# Fitting a nanobody to a LysR-type protein

How does a binder cover a surface where greasy side chains lie among acids and bases? Burying the former is favorable, but stripping water from a charge costs energy unless a partner replaces it. Our target, an HTH lysR-type domain-containing protein from Gammaproteobacteria, poses this problem. Every structure here is computed, and every verdict on binding comes from a prediction about the interface, not a measurement.

The target: MHLPPVRQLQYLVALREELHFGKAVRSLNVTQSTLSSGIRELEISLGITLVERTNRSVSFTTAGEKITDRARYVLMQVEDPVTEAKSFTDPLALPLKLGAIPTIASFVMGNFAYALRKANPGLHQHIRENTTANLIAELLDNKLDLALLALPYDVGGLKPA

The starting nanobody: EVQLVESGGGLVQPGGSLRLSCAASGFTSDYYVMAWFRQAPGKEREGVSGIRSYRGRTYYADSVKGRFTISSDNAKNTVYLQMNSLRPEDTAVYYCARRYFFLSYDILDDRYNYWGKGTLVTVSS

Modelled complex:
């Protein structure tokens, strides 16, 4: 079994985003022949049609949509080795993973995150908004370091750092 | 059709705050790199701040570190820039930009696939 090159997965993802060969090749800085042959080679190696084109349009098959979702996930995972490597040289290089509920997100981002970064200029912050239930789940799974859930806070469940 | 729409610009006094929003529509993936750029009159466009959707890692130009905070709300397909302690030199048109997550360019490099039309921020003493 031969695995497809990562570049062919990138071509597939870019073509899905643009649904237009010309736009995709410009964004990837490759030729149209390179993109077209890369997609064709991927289809041959997988034994399935992913992309249908006419003189005027590009569309994805049902299989093409599903394989593209898988390709996006694979490509995103490449970031994790890079981030892991940085943790061996500088613990502050790891992102501080912060979450907040949407009702207080503006306040949190404007005041808390700003103050924290001002005090720690080298700190990288992972900041997102989510529901209370999801934030608690992410804390328990160690996907967040801190969560700001409501004002006033439930201080019974929080410890000052 | 894919689209990026900035909002939240305006006039503010030095030391004040503004929050910019960039609403993304028409995109088929939650995996992205998005950034804010700015261009002051007579100057080159410069990167301000960026965010990667996967793991939410954030990046800042040295000139705004400690004052600006980028964040995202994936449920709303929106990226925010909270700008605090604003200075007259922050006066510029601020542009939202989005690119493929797998490109190797520096996040503050302006080689982005999609651009909004910009929103004006004026910091006047």
């Amino acid at each position: 079994m031969h695995l497809p090159p990562v570049r062919q997965l990138q071509y597939l993802v870019a073509l899905r985003e643009e649904l237009h060969f010309g736009k995709a090749v410009r964004s990837l800085n490759v030729t149209q022949s390179t993109l077209s042959s890369g997609i064709r080679e991927l289809e041959i190696s997988l034994g399935i049609t992913l992309v249908e084109r006419t003189n005027r349009s590009v569309s994805f098959t049902t299989a093409g949509e599903k394989i593209t979702d898988r390709a996006r996930y694979v490509l995103m995972q490449v970031e994790d080795p890079v981030t892991e490597a940085k943790s061996f040289t500088d613990p502050l290089a790891l992102p501080l993973k912060l979450g907040a509920i949407p009702t207080i997100a503006s306040f949190v981002m404007g005041n808390f995150a700003y103050a924290l970064r001002k005090a720690n200029p080298g700190l990288h912050q992972h900041i997102r908004e989510n529901t209370t239930a999801n934030l608690i789940a992410e804390l328990l799974d160690n996907k967040l370091d801190l969560a700001l859930l409501a004002l006033p806070y439930d201080v019974g469940g929080l410890k000052p750092a | 059709e894919v689209q990026l729409v900035e909002s939240g610009g305006g006039l503010v006094q030095p030391g004040g705050s503004l929050r910019l929003s960039c609403a993304a529509s028409g995109f088929t993936s939650d995996y992205y790199v998005m950034a804010w750029f700015r261009q002051a009159p007579g100057k080159e466009r410069e990167g301000v701040s960026g965010i990667r959707s996967y793991r939410g890692r954030t990046y800042y130009a040295d000139s705004v570190k400690g004052r600006f905070t980028i964040s995202s709300d994936n449920a709303k397909n929106t990226v925010y820039l909270q700008m605090n302690s604003l200075r007259p030199e922050d006066t510029a048109v601020y542009y939202c930009a989005r690119r493929y997550f797998f490109l190797s360019y520096d996040i503050l490099d302006d080689r982005y696939n999609y651009w909004g039309k910009g929103t004006l921020v004026t910091v006047s003493s």

Numbering runs sequentially along each chain, without an antibody scheme. The binder's three loops, CDR1 to CDR3, mainly meet target helices, while its framework lies along a target strand. Every substitution is made in the template, the best binder so far.

## CDR1 and CDR2

Binder Tyr31 rests against target Arg72 and Met76, and binder Arg57 hydrogen-bonds to the backbone of target Ala93. How does binding shift, if at all, with p.Tyr31Asp and p.Arg57Lys?

The prediction shifts downward. The variant cannot be placed reliably on the target, so there are no new contacts to explain why.

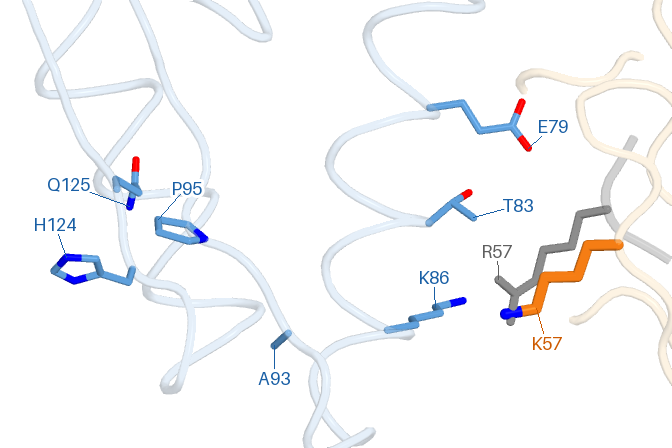
Substitution p.Arg57Lys near target Ala93 and Pro95, with the old side chain gray, the new one orange and target residues blue. Dashes in these pictures mark polar contacts in a single prediction; the text goes by what most predictions agree on, which may be fewer bonds.

Binder Arg52 lies against target Glu79 and forms a salt bridge with it. What happens to recognition when p.Arg52Ile accompanies the same p.Arg57Lys?

Predicted recognition suffers, again without a dependable structure. Isoleucine cannot pair with an acid, a plausible cost, though Lys57 is common to both setbacks.

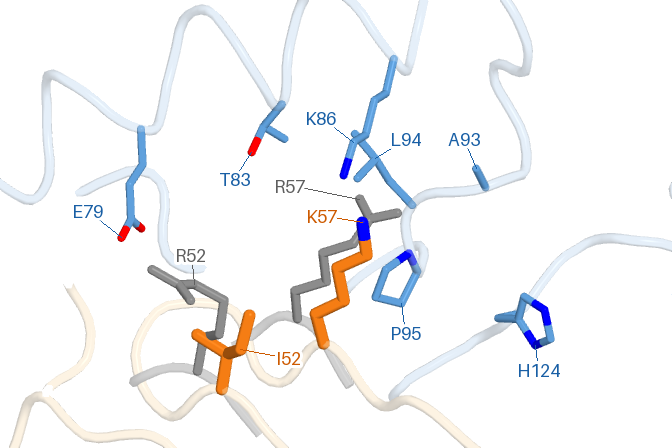
Substitutions p.Arg52Ile and p.Arg57Lys, with target Glu79, Thr83 and Ala93.

## CDR3 and the loops beside it

Binder Phe102 sits in a largely nonpolar patch formed by target Gln10, Val13, Leu28 and Leu75. What does p.Phe102Asp do to binding, together with p.Tyr31Asp beside target Met76?

The pair greatly impairs predicted binding, and no trustworthy arrangement emerges. The drop exceeds that of the earlier Asp31 variant, suggesting that this patch tolerates a charge poorly.

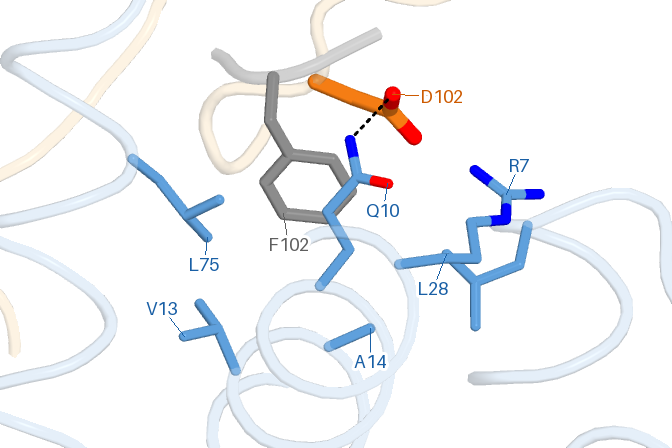
Substitution p.Phe102Asp among target Gln10, Val13, Leu28 and Leu75.

Binder Tyr114 hydrogen-bonds to target Glu18. Is weaker or stronger binding predicted for p.Tyr114Glu, with p.Phe102Tyr in the nonpolar patch?

Predicted binding is weaker. The placement is uncertain, so we can only infer that Glu114 repels the target's acid, or that the added hydroxyl is awkward to bury.

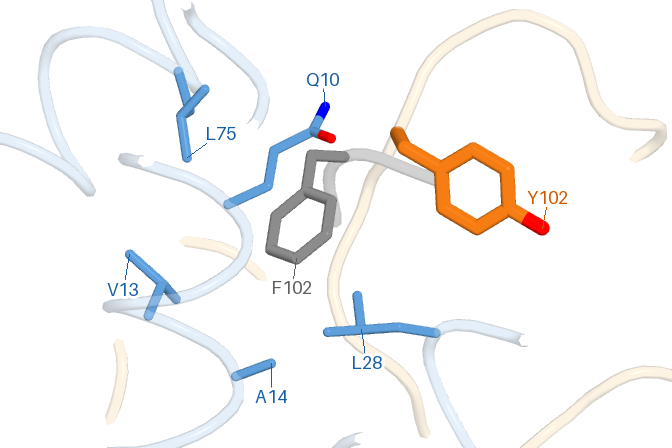
Substitution p.Phe102Tyr, overlaid on the earlier design's pose, with target Val13, Leu28 and Leu75.

Binder Arg57 still reaches target Ala93, and binder Tyr114 target Glu18. Is the nanobody expected to bind better or worse with p.Arg57Asn and p.Tyr114Arg?

Better, by prediction, and both substitutions enter the template. Asn57 only grazes target Thr83, Ala93 and Pro95, while Arg114 forms a salt bridge with Glu18. Binder Tyr105 also engages target Val82, Thr83 and Lys86. The charge pairing probably helps, although its contribution is not isolated.

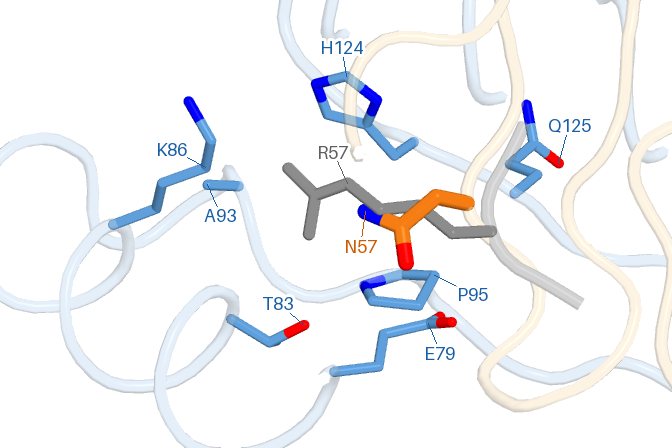
Substitution p.Arg57Asn beside target Thr83, Ala93 and Pro95.

Binder Tyr100 covers target Ala14, Glu17, Glu18 and Ser27, hydrogen-bonding to Glu18, while binder Tyr31 meets target Arg72 and Met76. Which is expected to bind more strongly, the template or a variant with p.Tyr31Gly and p.Tyr100Phe?

The variant is predicted to be stronger and becomes the template. Gly31 makes little contact, and Phe100 keeps its neighbors without the hydrogen bond. Binder Thr28 loses its hydrogen bonds, but binder Phe27 settles onto target Arg16 and Glu17, and binder Val2 onto Glu17. Perhaps trimming these side chains lets CDR1 sit more snugly.

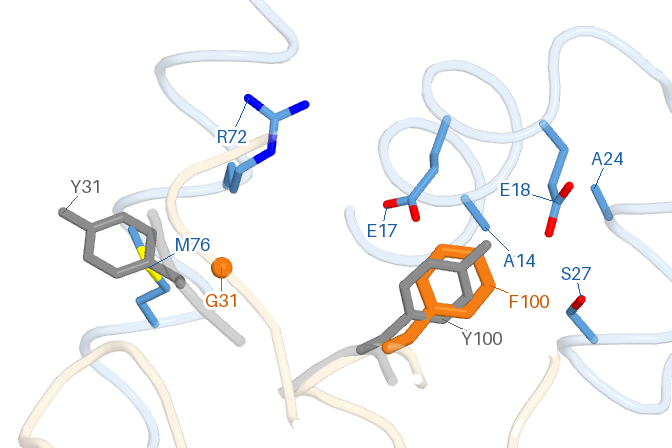
Substitutions p.Tyr31Gly and p.Tyr100Phe, with target Glu17, Glu18, Arg72 and Met76.

## The tip of CDR3

Binder Phe101 lies across target Arg72, Leu75 and Met76, next to binder Phe102 in its patch. Which way does binding move with p.Phe101Val and p.Phe102Leu?

Computed binding moves sharply downward. Val101 holds no lasting contact, and Leu102 merely brushes target Gln10, Ala14 and Ser27. Being hydrophobic is apparently insufficient without the reach and flat faces of the rings.

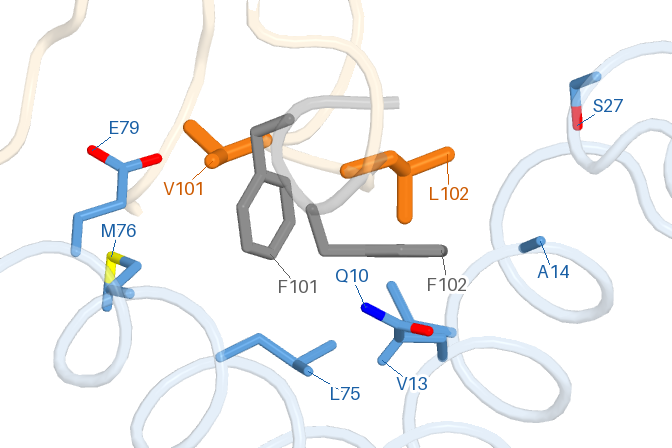
Substitutions p.Phe101Val and p.Phe102Leu, with target Gln10, Val13, Leu75 and Met76.

On the other side of Phe102, binder Leu103 skims target Ser27 and Leu28. How do p.Phe102Ile and p.Leu103Phe affect recognition?

Modelled recognition suffers badly. Phe103 finds target Val6, Gln10, Leu75 and Val78, but Ile102 disengages. A ring one position along seems unable to replace the original.

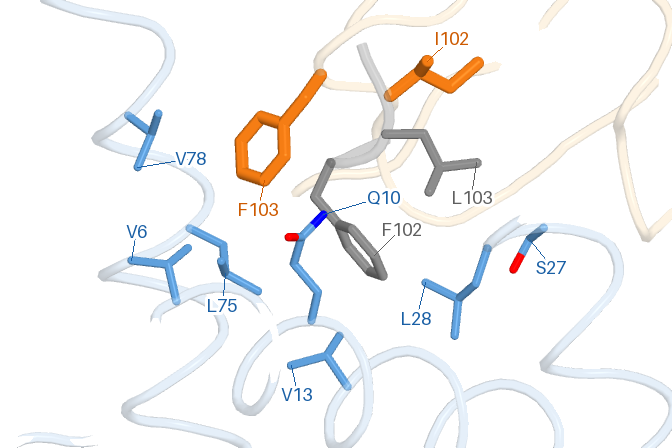
Substitutions p.Phe102Ile and p.Leu103Phe, with target Val6, Gln10, Leu75 and Val78.

## Along the target's helices

Binder Tyr54 spans target Met76, Gln77, Glu79 and Asp80, hydrogen-bonding to the last. Binder Asn113 hydrogen-bonds to target Glu18 and Ser27. What do p.Tyr54Trp and p.Asn113His do to binding?

They severely impair it in the prediction. Trp54 retains only Met76 and Glu79, while His113 keeps both neighbors but loses the bond to Ser27. The bulkier residues probably match these polar partners less precisely.

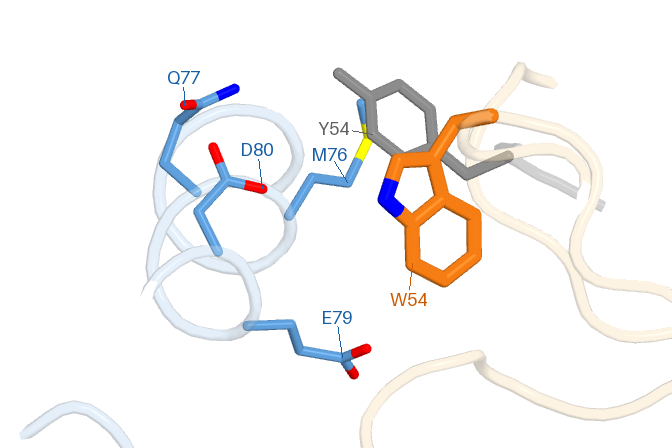
Substitution p.Tyr54Trp, with target Met76, Gln77, Glu79 and Asp80.

Binder Tyr105 leans on target Val82 and Lys86 and hydrogen-bonds to Thr83, while binder Arg114 pairs with target Glu18. What should we expect of p.Tyr105Asp with p.Arg114Tyr?

The variant is predicted to bind more weakly. Asp105 has no stable partner, and Tyr114 offers Glu18 a hydrogen bond in place of a salt bridge. Either loss could be responsible.

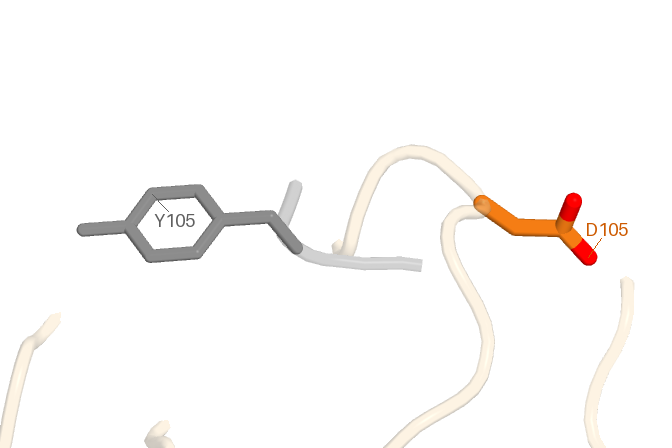
Substitution p.Tyr105Asp, with the old binder overlaid on the new pose and no target residue near enough to draw.

## The flanks of CDR1 and CDR2

Binder Phe27 rests on target Arg16 and Glu17, and binder Gly56 scarcely reaches target His126. Is computed binding better or worse with p.Phe27Leu and p.Gly56Ser?

Far worse, by prediction. Ser56 gains packing and a backbone hydrogen bond with His126, but Leu27 only grazes Arg16. The gains along the strand may not repay the lost aromatic contact.

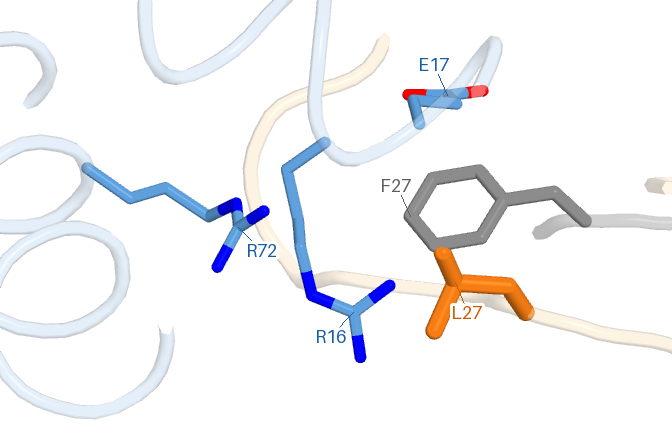
Substitution p.Phe27Leu near target Arg16, Glu17 and Arg72.

Recall that binder Arg52 both touches target Glu79 along its side chain and pairs with its charge. How does p.Arg52Lys, with p.Gly56Gln beside target His126, rank against the template?

The template is predicted to bind much more strongly. Lys52 keeps the salt bridge without the packing, and Gln56 meets His126. Charge alone may be insufficient at position 52, or the loop may need glycine's flexibility.

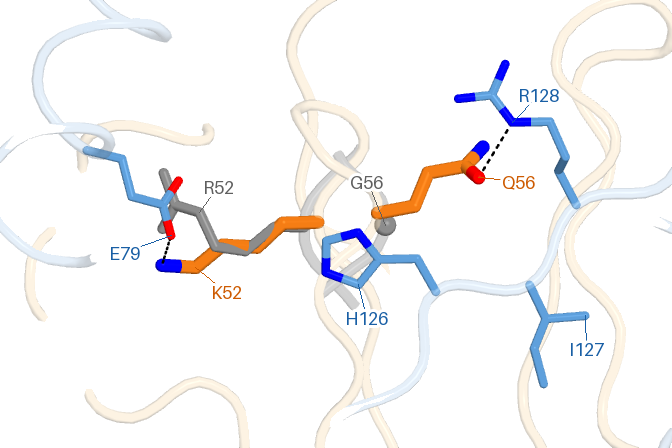
Substitutions p.Arg52Lys and p.Gly56Gln, with target Glu79 and His126.

Binder Ser29 touches target Arg72. How does binding shift with p.Ser29Gly and, again beside target His126, p.Gly56Ser?

The prediction falls steeply. Gly29 hardly meets Arg72, and this time Ser56 makes no persistent contact. Three poor variants now share the loss of Gly56, which hints at a backbone requirement, though each carries another substitution.

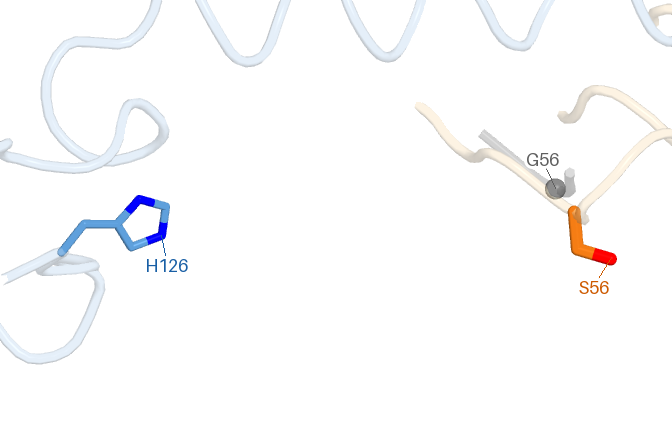
Substitution p.Gly56Ser, with target His126.

## Around the target's glutamates

Binder Arg98 forms a salt bridge with target Glu17, and binder Tyr105 holds target Val82, Thr83 and Lys86. What becomes of recognition with p.Arg98Tyr and p.Tyr105Phe?

Predicted recognition suffers greatly. Neither new residue stays in contact. Removing a charge and a hydroxyl plausibly releases two anchors at once.

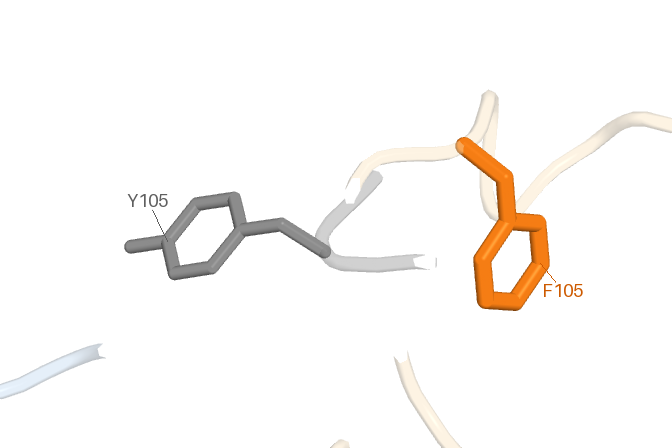
Substitution p.Tyr105Phe, with the old binder superposed on the new pose and no target residue within drawing range.

Binder Phe100 covers target Ala14, Glu17, Glu18 and Ser27, and binder Arg114 pairs with Glu18. What is the effect of restoring both tyrosines through p.Phe100Tyr and p.Arg114Tyr?

It impairs computed binding. Both tyrosines hydrogen-bond to Glu18, but the salt bridge goes, as do contacts made by binder Glu1, Val2 and Phe27. This fits a preference for positive charge at position 114 without proving it.

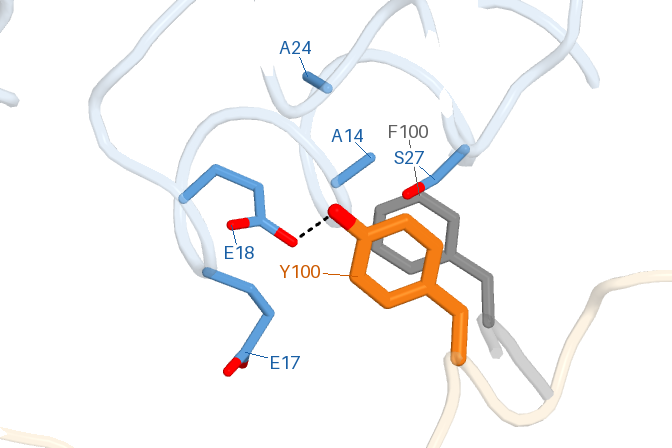
Substitution p.Phe100Tyr among target Ala14, Glu17, Glu18 and Ser27.

In the template, binder Asn57 rests on target Pro95, and binder Phe100 sits as just described. Would we anticipate predicted binding to weaken or strengthen with p.Asn57His and p.Phe100His?

Predicted binding strengthens, and both substitutions join the template. His57 hydrogen-bonds to target Thr83. His100 stays against target Ala14, Glu17 and Ser27 and hydrogen-bonds to the latter two. A compact polar ring may suit both sites, though we cannot divide the credit.

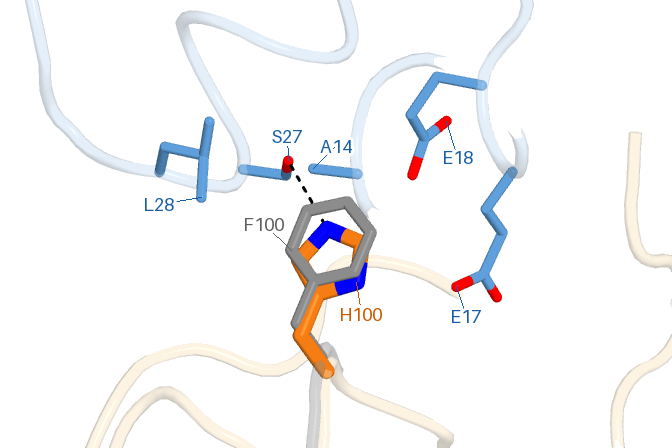
Substitution p.Phe100His among target Ala14, Glu17 and Ser27.

Binder Gly31 just skims target Arg72 and Met76, while binder Tyr105 now contacts target Glu79, Val82, Thr83 and Lys86. Is the nanobody expected to bind better or worse with p.Gly31Trp and p.Tyr105Gln?

Much worse, says the prediction, which yields no reliable placement. Tryptophan might crowd CDR1, and glutamine lacks tyrosine's broad face, but no contacts confirm either idea.

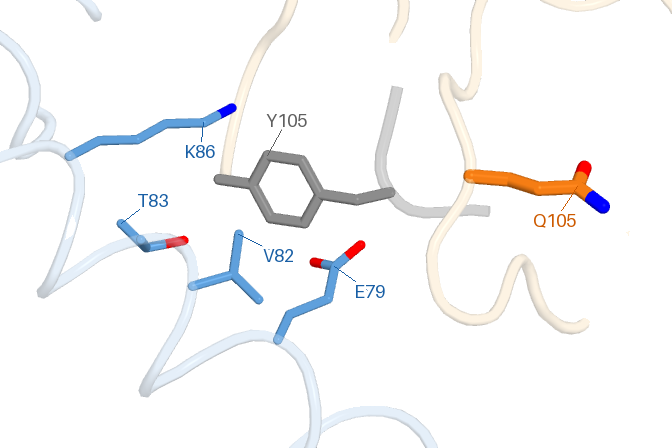
Substitution p.Tyr105Gln, with target Glu79, Val82, Thr83 and Lys86.

Binder Arg111 hydrogen-bonds to the backbone of target Arg26, and binder Arg52 still holds target Glu79. Which is computed to be stronger, the template or a variant with p.Arg52Lys and p.Arg111Leu?

The template, by a wide predicted margin. The variant's position is unresolved, but leucine's side chain cannot donate a hydrogen bond, and Lys52 appears in a second large decline. Either arginine may matter.

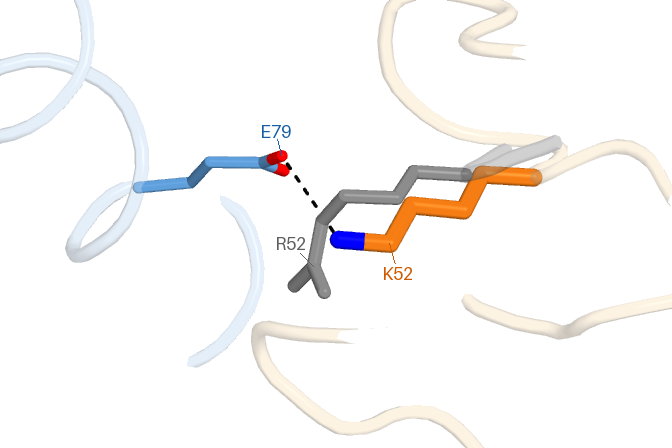
Substitution p.Arg52Lys beside target Glu79.

## The whole interface

The best design carries p.Tyr31Gly, p.Arg57His, p.Tyr100His and p.Tyr114Arg. Its interface is confidently modelled, and it is predicted to bind far better than the starting nanobody.

Its sequence: EVQLVESGGGLVQPGGSLRLSCAASGFTSDGYVMAWFRQAPGKEREGVSGIRSYRGHTYYADSVKGRFTISSDNAKNTVYLQMNSLRPEDTAVYYCARRHFFLSYDILDDRYNRWGKGTLVTVSS

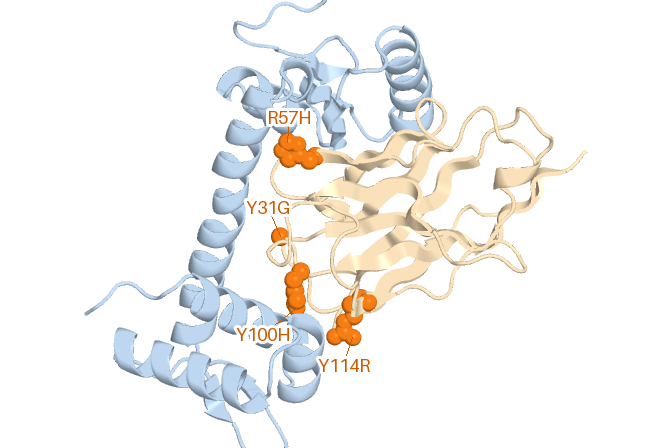
The final complex, with the target pale blue, the binder pale orange and side chains that differ from the start as orange spheres.

What, then, does this target want? Because the substitutions come in pairs, preferences at single positions remain inferences. The predictions favor phenylalanines at binder positions 101 and 102 over the nonpolar surface around target Leu75, and another at 27 against target Arg16 and Glu17. They favor tyrosines at binder positions 54 and 105, where the rings pack while hydrogen bonds reach target Asp80 and Thr83.

Around these rings, they favor binder arginines at 52, 98 and 114, facing target Glu79, Glu17 and Glu18 respectively, and at 111, facing target backbone. Hydrogen-bonding histidines suit binder positions 57 and 100, and glycines suit 31 and 56. The framework's contacts with the target strand persist but are untested.

The predictions argue against acids at binder positions 31, 102, 105 and 114, against replacing the contacting phenylalanines with aliphatic residues, and against assuming that lysine can stand in for arginine.